# Designing a nanobody against a Bacillota protein acetyllysine N-acetyltransferase

The target, protein acetyllysine N-acetyltransferase from Bacillota: MIDNLVKEIKKAKSIVFFTGAGVSTESGIPDFRSTKGLYLSKYDGYTPEVIISHSFFYHNPDVFYRFYHDKIVHPEAKPNDFHYGITKFKDMNYDVSVVTQNIDDLHNIAGNGKVYELHGSISRNNCIKCHKFFNLDYIIAKRGKTVRCDECNSLVKPDVVLYEEQLDQVIIEQSIQAIIDADVLIVAGTSLSVYPAASFIDFYTKNCLCILNKTSTPRDSKADYVFYDSCSVVLNKIIEKLERNDE

The starting nanobody binder, numbered sequentially along its chain: QVQLQESGGGLVQAGGSLRLSCTTSGFTSRYSLASWFRQAPGEEREFVGAIVDVTGSTDYADSVKGRFTISRDNAKNTFYLQMNSLKTEDTAVYYCAKIPFYMLHMRFEENFYWGQGTQVTVSS

Here is the predicted structure of the unmutated complex.
Amino acid sequence: MIDNLVKEIKKAKSIVFFTGAGVSTESGIPDFRSTKGLYLSKYDGYTPEVIISHSFFYHNPDVFYRFYHDKIVHPEAKPNDFHYGITKFKDMNYDVSVVTQNIDDLHNIAGNGKVYELHGSISRNNCIKCHKFFNLDYIIAKRGKTVRCDECNSLVKPDVVLYEEQLDQVIIEQSIQAIIDADVLIVAGTSLSVYPAASFIDFYTKNCLCILNKTSTPRDSKADYVFYDSCSVVLNKIIEKLERNDE
Amino acid sequence: QVQLQESGGGLVQAGGSLRLSCTTSGFTSRYSLASWFRQAPGEEREFVGAIVDVTGSTDYADSVKGRFTISRDNAKNTFYLQMNSLKTEDTAVYYCAKIPFYMLHMRFEENFYWGQGTQVTVSS
């Protein structure tokens, strides 16, 4: 079971991690989309799905930014043992890539290497008119206000994929190719019940698909290894066994 | 302009076989997922199976595993559903669908391009 997974990982050169919001809950970021009560709750008379859309950002930026500051940006969040666990695989000389649905930047902060951010990141923001770049600290400093460019006073838009927007084609192609080429694919912190996430793992071509999720997923029967536990606990147990057996 | 058109539906006796075809146009990359769904009257649309265009990998709903096979012919821009050992509970309108991953949107349902459907009726 876990010993067989460790044996397969020892043979591998490349590991791809496909991650969802469940890997960041231990960092204090709630799994907004999987927590139905939270996702369906109204905010200022609107559902979150309506607020985090392209049209709403441009037509109601004050409500968008109140929601964004209140529910989406978590300034105190830090990488947890799962994120640092990925870096340990890098330190063991695996070719590590991360394909993530998360926008929290924690994979990059932990030094996880090649990170493909399918939905963008809160760390990058640009003026919609003059294109001036703003980091996350600028957004945080404007809490309670609609965030505007300090040069031209136009809206600043986060590099976060909103509803009604397309994902970045280059990031998608790189993500799919990484998954096709992977020796080991570790899926963590996602229910895989929502496309397109579930369809990304269908591109995996080899025989070491591992799913780490607290609950069952629709893809469990296709996986070679499944663990129903905290992602950080399982990943660190794998690392412990790799370190013990590394002679 | 993306188009999908099913063909090959009809009436068949239980235990029999039927092959559905889906002819497509306007898709410009093999980073796509081709799928079959079905819908019986009064029920929700149900996943039947899928094939990953670039790799040829397939997946099936448990209810059809071992009986249904998805294949593709990229030269004809067509993918197929071969249905064997048909049962009366397979009676439904069958839809082909395709997701072009090279131009994904956040909402899942916005990424599907659908055919119009073809009726399959399995009599006992």
């Amino acid at each position: 079971m876990i010993d067989n997974l460790v044996k397969e990982i020892k043979k591998a050169k490349s590991i791809v991690f496909f991650t969802g919001a469940g890997v960041s809950t231990e960092s204090g970021i709630p799994d907004f989309r999987s927590t139905k009560g939270l996702y369906l709750s109204k905010y200022d008379g609107y559902t979150p799905e309506v607020i985090i859309s392209h049209s709403f950002f441009y037509h109601n930026p004050d409500v968008f930014y109140r929601f964004y500051h209140d529910k989406i940006v978590h300034p105190e969040a830090k990488p947890n043992d799962f994120h640092y666990g990925i870096t340990k695989f890098k330190d063991m000389n695996y070719d590590v890539s991360v394909v993530t649905q998360n926008i929290d930047d924690l994979h990059n902060i932990a030094g996880n290497g090649k990170v493909y951010e399918l939905h963008g990141s809160i760390s990058r923001n640009n003026c919609i008119k003059c294109h001036k770049f703003f980091n996350l600290d600028y957004i945080i400093a404007k809490r309670g206000k609609t965030v505007r460019c300090d040069e031209c006073n136009s809206l600043v838009k986060p590099d976060v994929v909103l509803y009604e927007e397309q994902l970045d084609q280059v990031i998608i192609e790189q993500s799919i190719q990484a998954i096709i080429d992977a020796d080991v694919l570790i899926v963590a912190g996602t229910s895989l019940s929502v496309y397109p996430a579930a369809s990304f793992i269908d591109f995996y071509t080899k025989n070491c698909l591992c799913i780490l999720n607290k609950t069952s997923t629709p893809r469990d029967s296709k996986a070679d290894y499944v663990f129903y536990d905290s992602c950080s606990v399982v990943l660190n147990k794998i690392i412990e066994k790799l370190e013990r057996n590394d002679e | 302009q993306v188009q999908l058109q099913e063909s090959g539906g009809g009436l068949v006796q239980a235990g029999g076989s039927l092959r559905l075809s889906c002819t497509t146009s306007g898709f410009t990359s093999r980073y796509s997922l081709a799928s079959w769904f079905r819908q019986a009257p009064g029920e929700e649309r149900e996943f039947v199976g899928a094939i990953v265009d670039v790799t040829g990998s397939t997946d099936y709903a448990d209810s059809v595993k071992g009986r249904f096979t998805i294949s593709r012919d990229n030269a004809k821009n067509t993918f197929y559903l071969q249905m064997n050992s048909l049962k009366t509970e397979d009676t439904a309108v069958y839809y082909c669908a395709k997701i072009p991953f090279y131009m994904l949107h956040m909402r899942f349902e916005e990424n599907f391009y659908w055919g119009q459907g073809t009726q399959v009726t399995v009599s006992s």

All structures here are computed models, and the binding outcomes drawn from them are predictions, not measurements.

## Val54→Trp

Q: What does Val54→Trp do in the binder's CDR2 loop?

A: It is predicted to destabilize the complex severely. Val54 rests against target Phe203, whereas the tryptophan candidate cannot be placed reliably. The large indole may simply not fit.

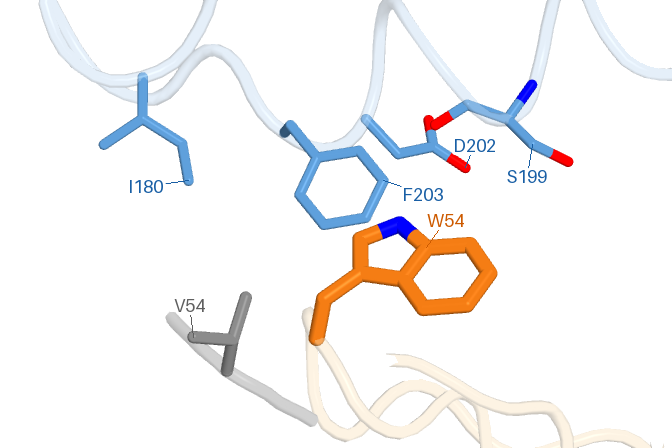
Val54→Trp, with the old side chain gray, the new one orange and target residues, including Asp202 and Phe203, blue. Throughout, dashed lines are the polar contacts of just the one model drawn; the text counts only contacts that most of the models share.

## Tyr31→Phe + Ser57→Asp

Q: How does the binder fare with Tyr31→Phe + Ser57→Asp?

A: It is predicted to bind far more weakly, with no dependable pose. Tyr31 in CDR1 lies against target Glu173, Ile176 and Phe203, while Ser57 in CDR2 grazes target Asp202. Losing the tyrosine hydroxyl could hurt, as could bringing negative charges together.

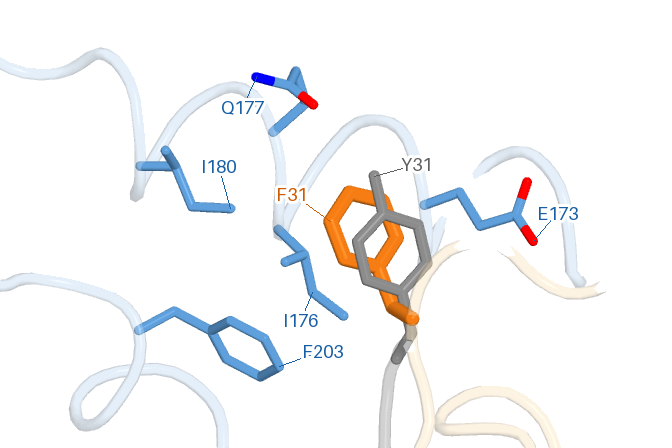
Tyr31→Phe near target Glu173, Ile176 and Phe203.

## Leu33→Thr + Met103→Ser

Q: What follows from the smaller, polar side chains of Leu33→Thr + Met103→Ser?

A: The pair is predicted to be tolerated, without gain, so the starting design stays. In CDR1, Leu33 meets target Tyr195, but threonine only brushes target Phe203. In CDR3, serine turns Met103's faint contact with target Gln166 into a hydrogen bond. Loss and gain may cancel.

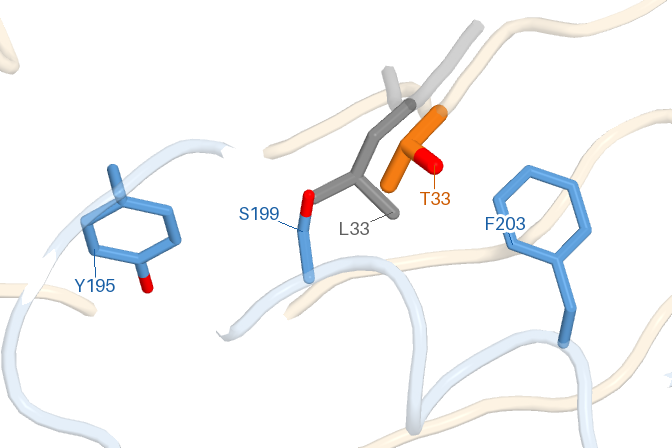
Leu33→Thr with target Tyr195, Ser199 and Phe203.

## His105→Phe + Arg107→Gln

Q: What happens when CDR3 takes His105→Phe + Arg107→Gln?

A: The change is predicted to be very damaging, leaving the binder's placement uncertain. His105 skims target Glu164, Glu165 and Leu167; Arg107 leans on target Tyr163 and forms a salt bridge with target Glu49. Neutral glutamine cannot keep that bridge, though either replacement could be responsible.

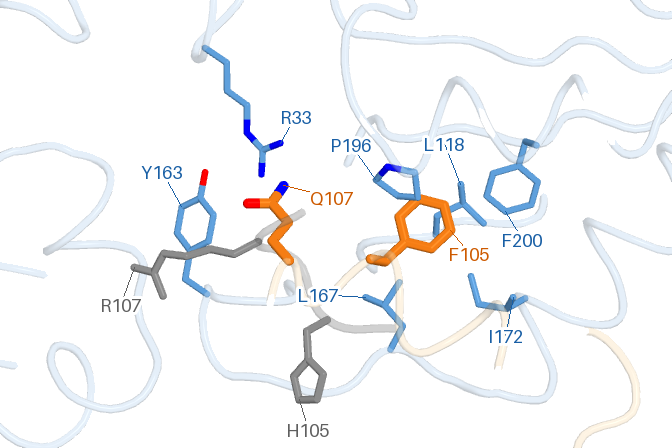
His105→Phe + Arg107→Gln with target Arg33, Tyr163 and Leu167.

## His105→Tyr

Q: And what of His105→Tyr alone?

A: This candidate is also predicted to bind much more weakly, and it has no clear pose. Histidine's light contacts do not explain so large a loss, although a bigger ring may be hard to house in this loop.

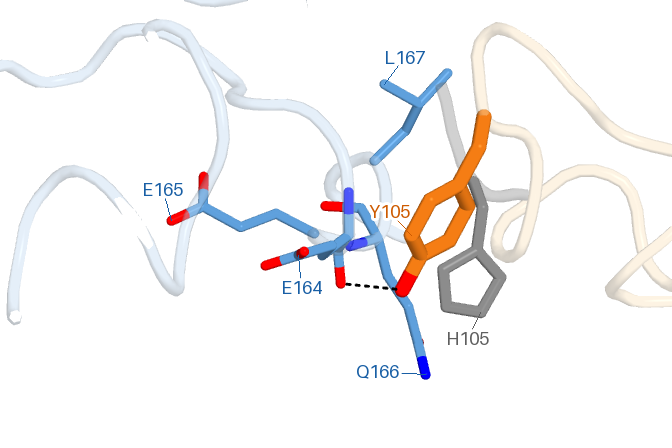
His105→Tyr beside target Glu164, Glu165 and Leu167.

## Leu104→Ile

Q: What does exchanging isomers, Leu104→Ile, do in CDR3?

A: It is predicted to destabilize the complex greatly. Leu104 sits against target Pro196, and with isoleucine no convincing arrangement emerges. Size and hydrophobicity hardly change, which suggests that branching next to the backbone suits this position poorly.

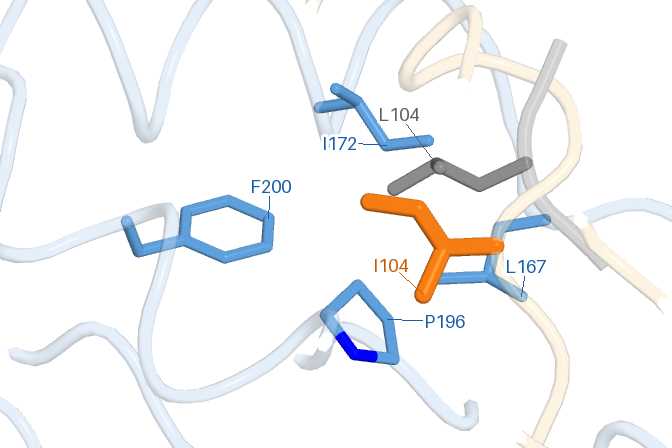
Leu104→Ile among target Leu167, Pro196 and Phe200.

## Tyr102→Leu + Arg107→Tyr + Phe108→Val

Q: How does CDR3 respond to Tyr102→Leu + Arg107→Tyr + Phe108→Val?

A: The set is predicted to be highly damaging, and its contacts cannot be trusted. Beforehand, Tyr102 touches target Gln169, Arg107 pairs with target Glu49, and Phe108 meets target Tyr195. Aromatic packing and a charge pair are disturbed together, so the cause stays open.

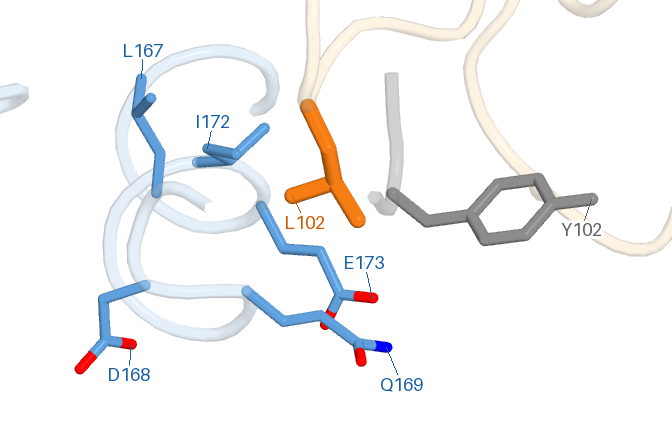
Tyr102→Leu, overlaid on the earlier pose, near target Leu167, Gln169 and Ile172.

## Val52→Asn

Q: What comes of putting an amide into CDR2 with Val52→Asn?

A: The candidate is predicted to bind more tightly and becomes the best design so far, so Asn52 carries forward. Both side chains contact target Phe203, and binder Phe108 gains contact with target Glu164. The local contacts do not explain the gain; the binder may settle a little differently.

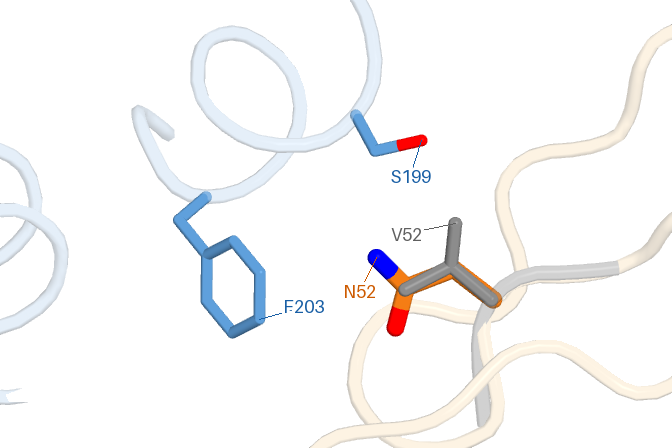
Val52→Asn near target Ser199 and Phe203, with the old binder overlaid on the new pose.

## Tyr102→Ser + Leu104→Arg

Q: With Asn52 in place, what does Tyr102→Ser + Leu104→Arg do?

A: It is predicted to destabilize the complex sharply, with no reliable pose. In the best design so far, Tyr102 lies along target Gln166 and Gln169 and shares a backbone hydrogen bond with target Leu167, while Leu104 meets target Tyr195. Removing the ring or burying a charge could each be costly.

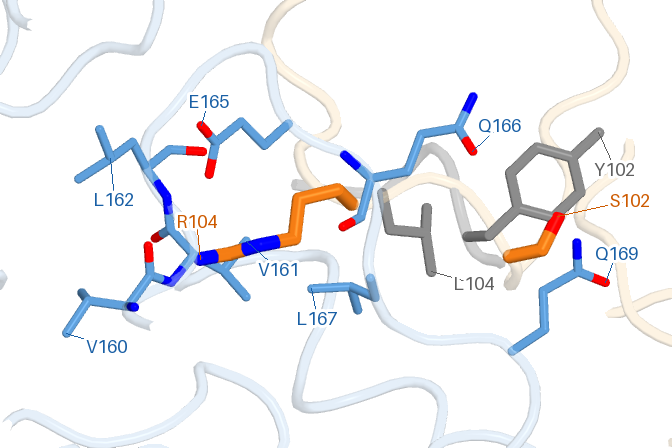
Tyr102→Ser + Leu104→Arg, overlaid on the earlier pose, with target Val161, Gln166 and Leu167.

## Tyr31→Pro + Leu104→Ser + Arg107→Lys

Q: Where does Tyr31→Pro + Leu104→Ser + Arg107→Lys lead?

A: This candidate is predicted to bind far more weakly, and its position is unresolved. The original residues contact the target at Ile176 and Phe203, at Tyr195, and at Glu49 and Tyr163, respectively. Lysine keeps the charge, but proline and serine probably sacrifice packing, and proline may also bend CDR1.

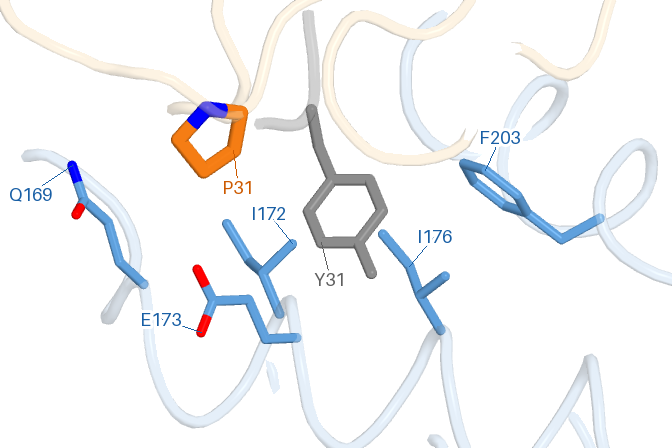
Tyr31→Pro with target Glu173, Ile176 and Phe203.

## Asn52→Asp + Tyr102→Ser

Q: What is the effect of Asn52→Asp + Tyr102→Ser?

A: The pair is predicted to be severely damaging, and no credible pose remains. Aspartate adds charge where Asn52 meets target Phe203, and serine removes the ring lying against target Gln166 and Gln169. Ser102 recurs in a losing candidate, which is suggestive, but it is never tested alone.

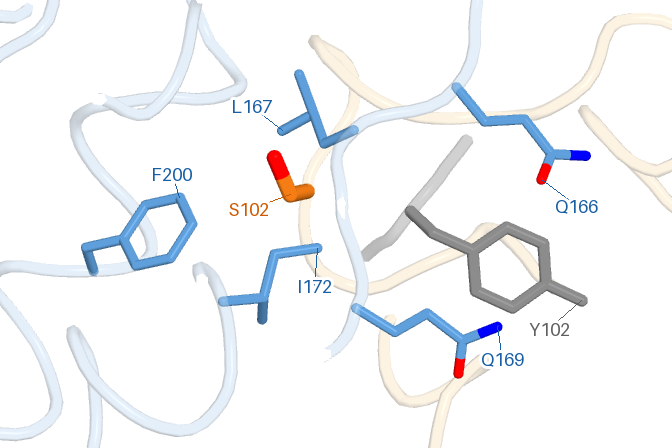
Tyr102→Ser, overlaid on the earlier pose, beside target Gln166, Leu167 and Gln169.

## Thr55→Trp + Leu104→Met

Q: How about Thr55→Trp + Leu104→Met?

A: Much weaker binding is predicted, without a well-defined pose. Thr55 in CDR2 touches target Phe203, and Leu104 touches target Tyr195. Tryptophan may crowd this surface, as suspected at binder position 54, though flexible methionine could contribute.

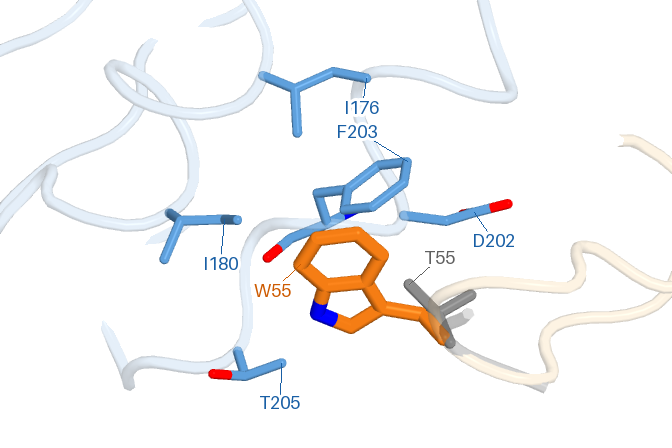
Thr55→Trp, overlaid on the earlier pose, near target Asp202 and Phe203.

## Phe101→Tyr + Tyr102→Trp

Q: What if the CDR3 aromatics grow, through Phe101→Tyr + Tyr102→Trp?

A: This is predicted to destabilize the complex strongly. Tyr101 loses phenylalanine's contacts with target Ile172 and Phe200, although Trp102 keeps the backbone bond to target Leu167. The binder shifts: CDR1 gains hydrogen bonds to target Gln177, but His105 leaves target His119 and the Val161 backbone. A hydroxyl in a hydrophobic patch, or the bulkier neighbouring ring, may force the move.

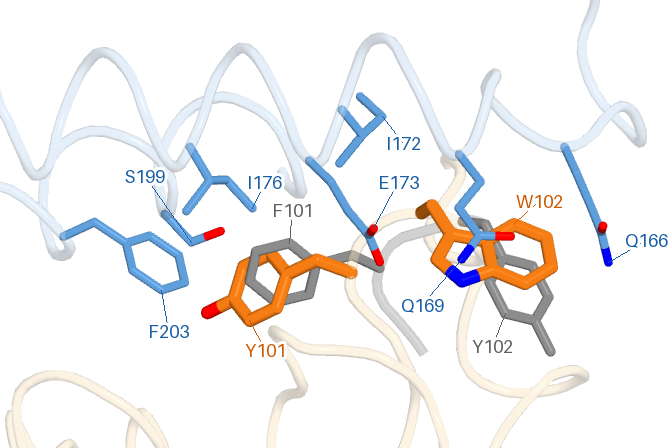
Phe101→Tyr + Tyr102→Trp with target Gln169, Ile172, Ile176 and Phe203.

## Val54→Asn + Met103→Ala

Q: How does Val54→Asn + Met103→Ala compare with the best design so far?

A: It is predicted to be advantageous, and both replacements carry forward. Asn54 keeps valine's contact with target Phe203, while neither Met103 nor Ala103 engages the target consistently. These contacts do not reveal why the pair helps, or which member matters.

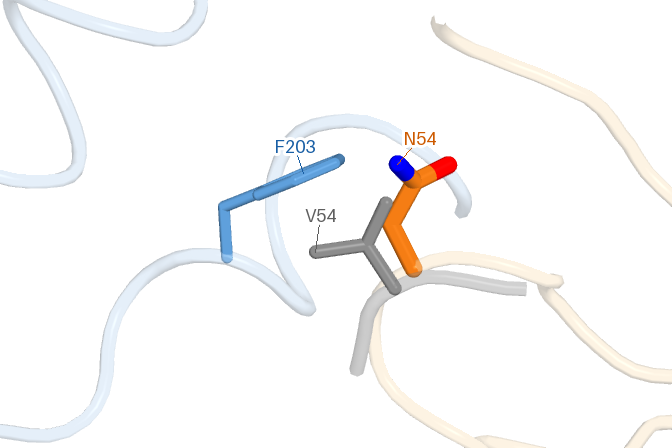
Val54→Asn beside target Phe203.

## Ser29→Phe + Leu104→His + His105→Ser

Q: What results from Ser29→Phe + Leu104→His + His105→Ser?

A: The set is predicted to stabilize the complex, and all three are kept. Previously, Leu104 lies on target Tyr195 and Pro196, while His105 occupies a pocket formed by target His119, Val161, Leu162, Tyr163 and Leu167. Now His104 fills that pocket and hydrogen-bonds to the Val161 backbone, leaving Ser105 only glancing contacts.

In CDR1, Phe29 reaches target Gln169, where serine had no lasting contact, and binder Asn52 gains a hydrogen bond to target Asp202. Moving the histidine may seat the loop better, but no replacement earns the credit alone.

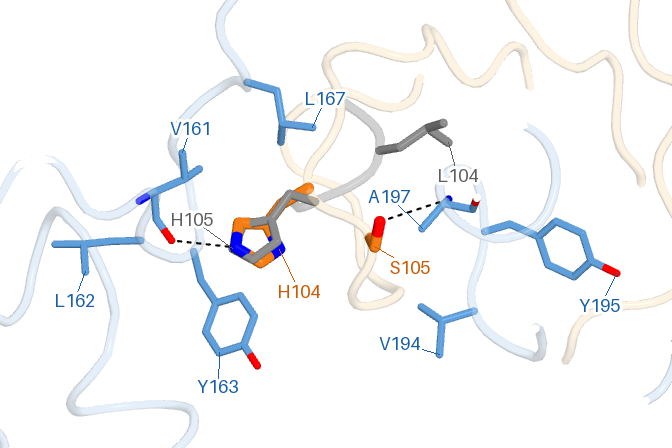
Leu104→His + His105→Ser with target Val161, Tyr163, Leu167 and Tyr195.

## Phe101→Leu + His104→Tyr + Met106→Ser

Q: What does Phe101→Leu + His104→Tyr + Met106→Ser do to this CDR3?

A: The candidate is predicted to bind far more weakly and is set aside. Of Phe101's broad patch, leucine retains only target Phe203. Tyr104 touches target His119 but loses the rest of the pocket and the hydrogen bond, and Ser106 drops methionine's marginal contacts. Leucine may be too small for its site, and tyrosine too large for the pocket.

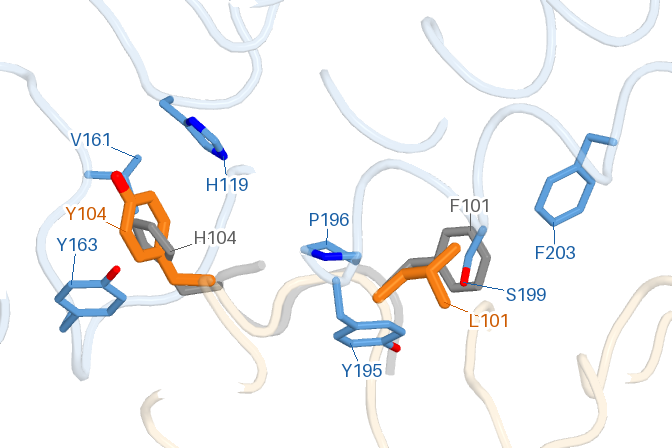
Phe101→Leu + His104→Tyr with target His119, Val161, Tyr163 and Phe203.

## The final design and what the predictions favor

The best design overall carries Ser29→Phe + Val52→Asn + Val54→Asn + Met103→Ala + Leu104→His + His105→Ser. It is predicted to bind far more tightly than the start, through a confidently modelled interface.

Its sequence: QVQLQESGGGLVQAGGSLRLSCTTSGFTFRYSLASWFRQAPGEEREFVGAINDNTGSTDYADSVKGRFTISRDNAKNTFYLQMNSLKTEDTAVYYCAKIPFYAHSMRFEENFYWGQGTQVTVSS

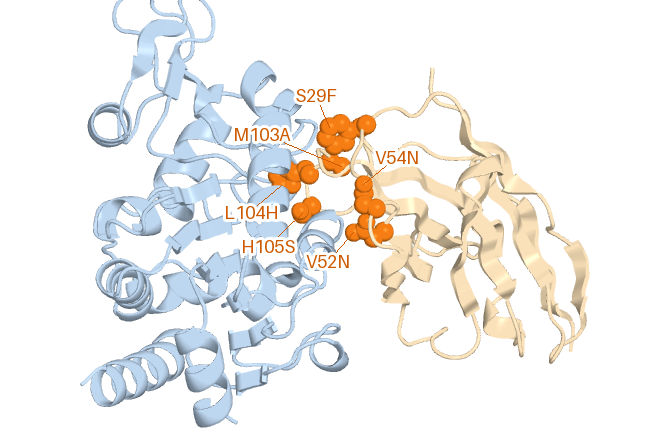
The whole final complex, with the target pale blue, the binder pale orange and side chains that differ from the start as orange spheres.

The predictions favor aromatic cover for the target's helical surface around Ile176 and Phe203, supplied by binder Tyr31 and Phe101. Along the target's loops, they favor binder Tyr102, backbone-bonded to target Leu167, and binder His104, whose compact polar ring fills the pocket at target Val161, with small residues on either side.

In CDR2 they favor modest polar side chains: Asn52 and Ser57 hydrogen-bond to target Asp202, while Asn54 and Thr55 rest on target Phe203. Binder Asp59 adds a salt bridge to target Arg219. Of the replacements kept, only Val52→Asn shows its predicted benefit in isolation.

The clearest things to avoid in the binder, each tested alone on the starting design, are tryptophan at 54, isoleucine at 104 and tyrosine at 105. With less certainty, because the replacements come in groups, the predictions also disfavor bulk at 55, new acidic residues near target Asp202, and replacing the binder's rings at 31, 101 and 102.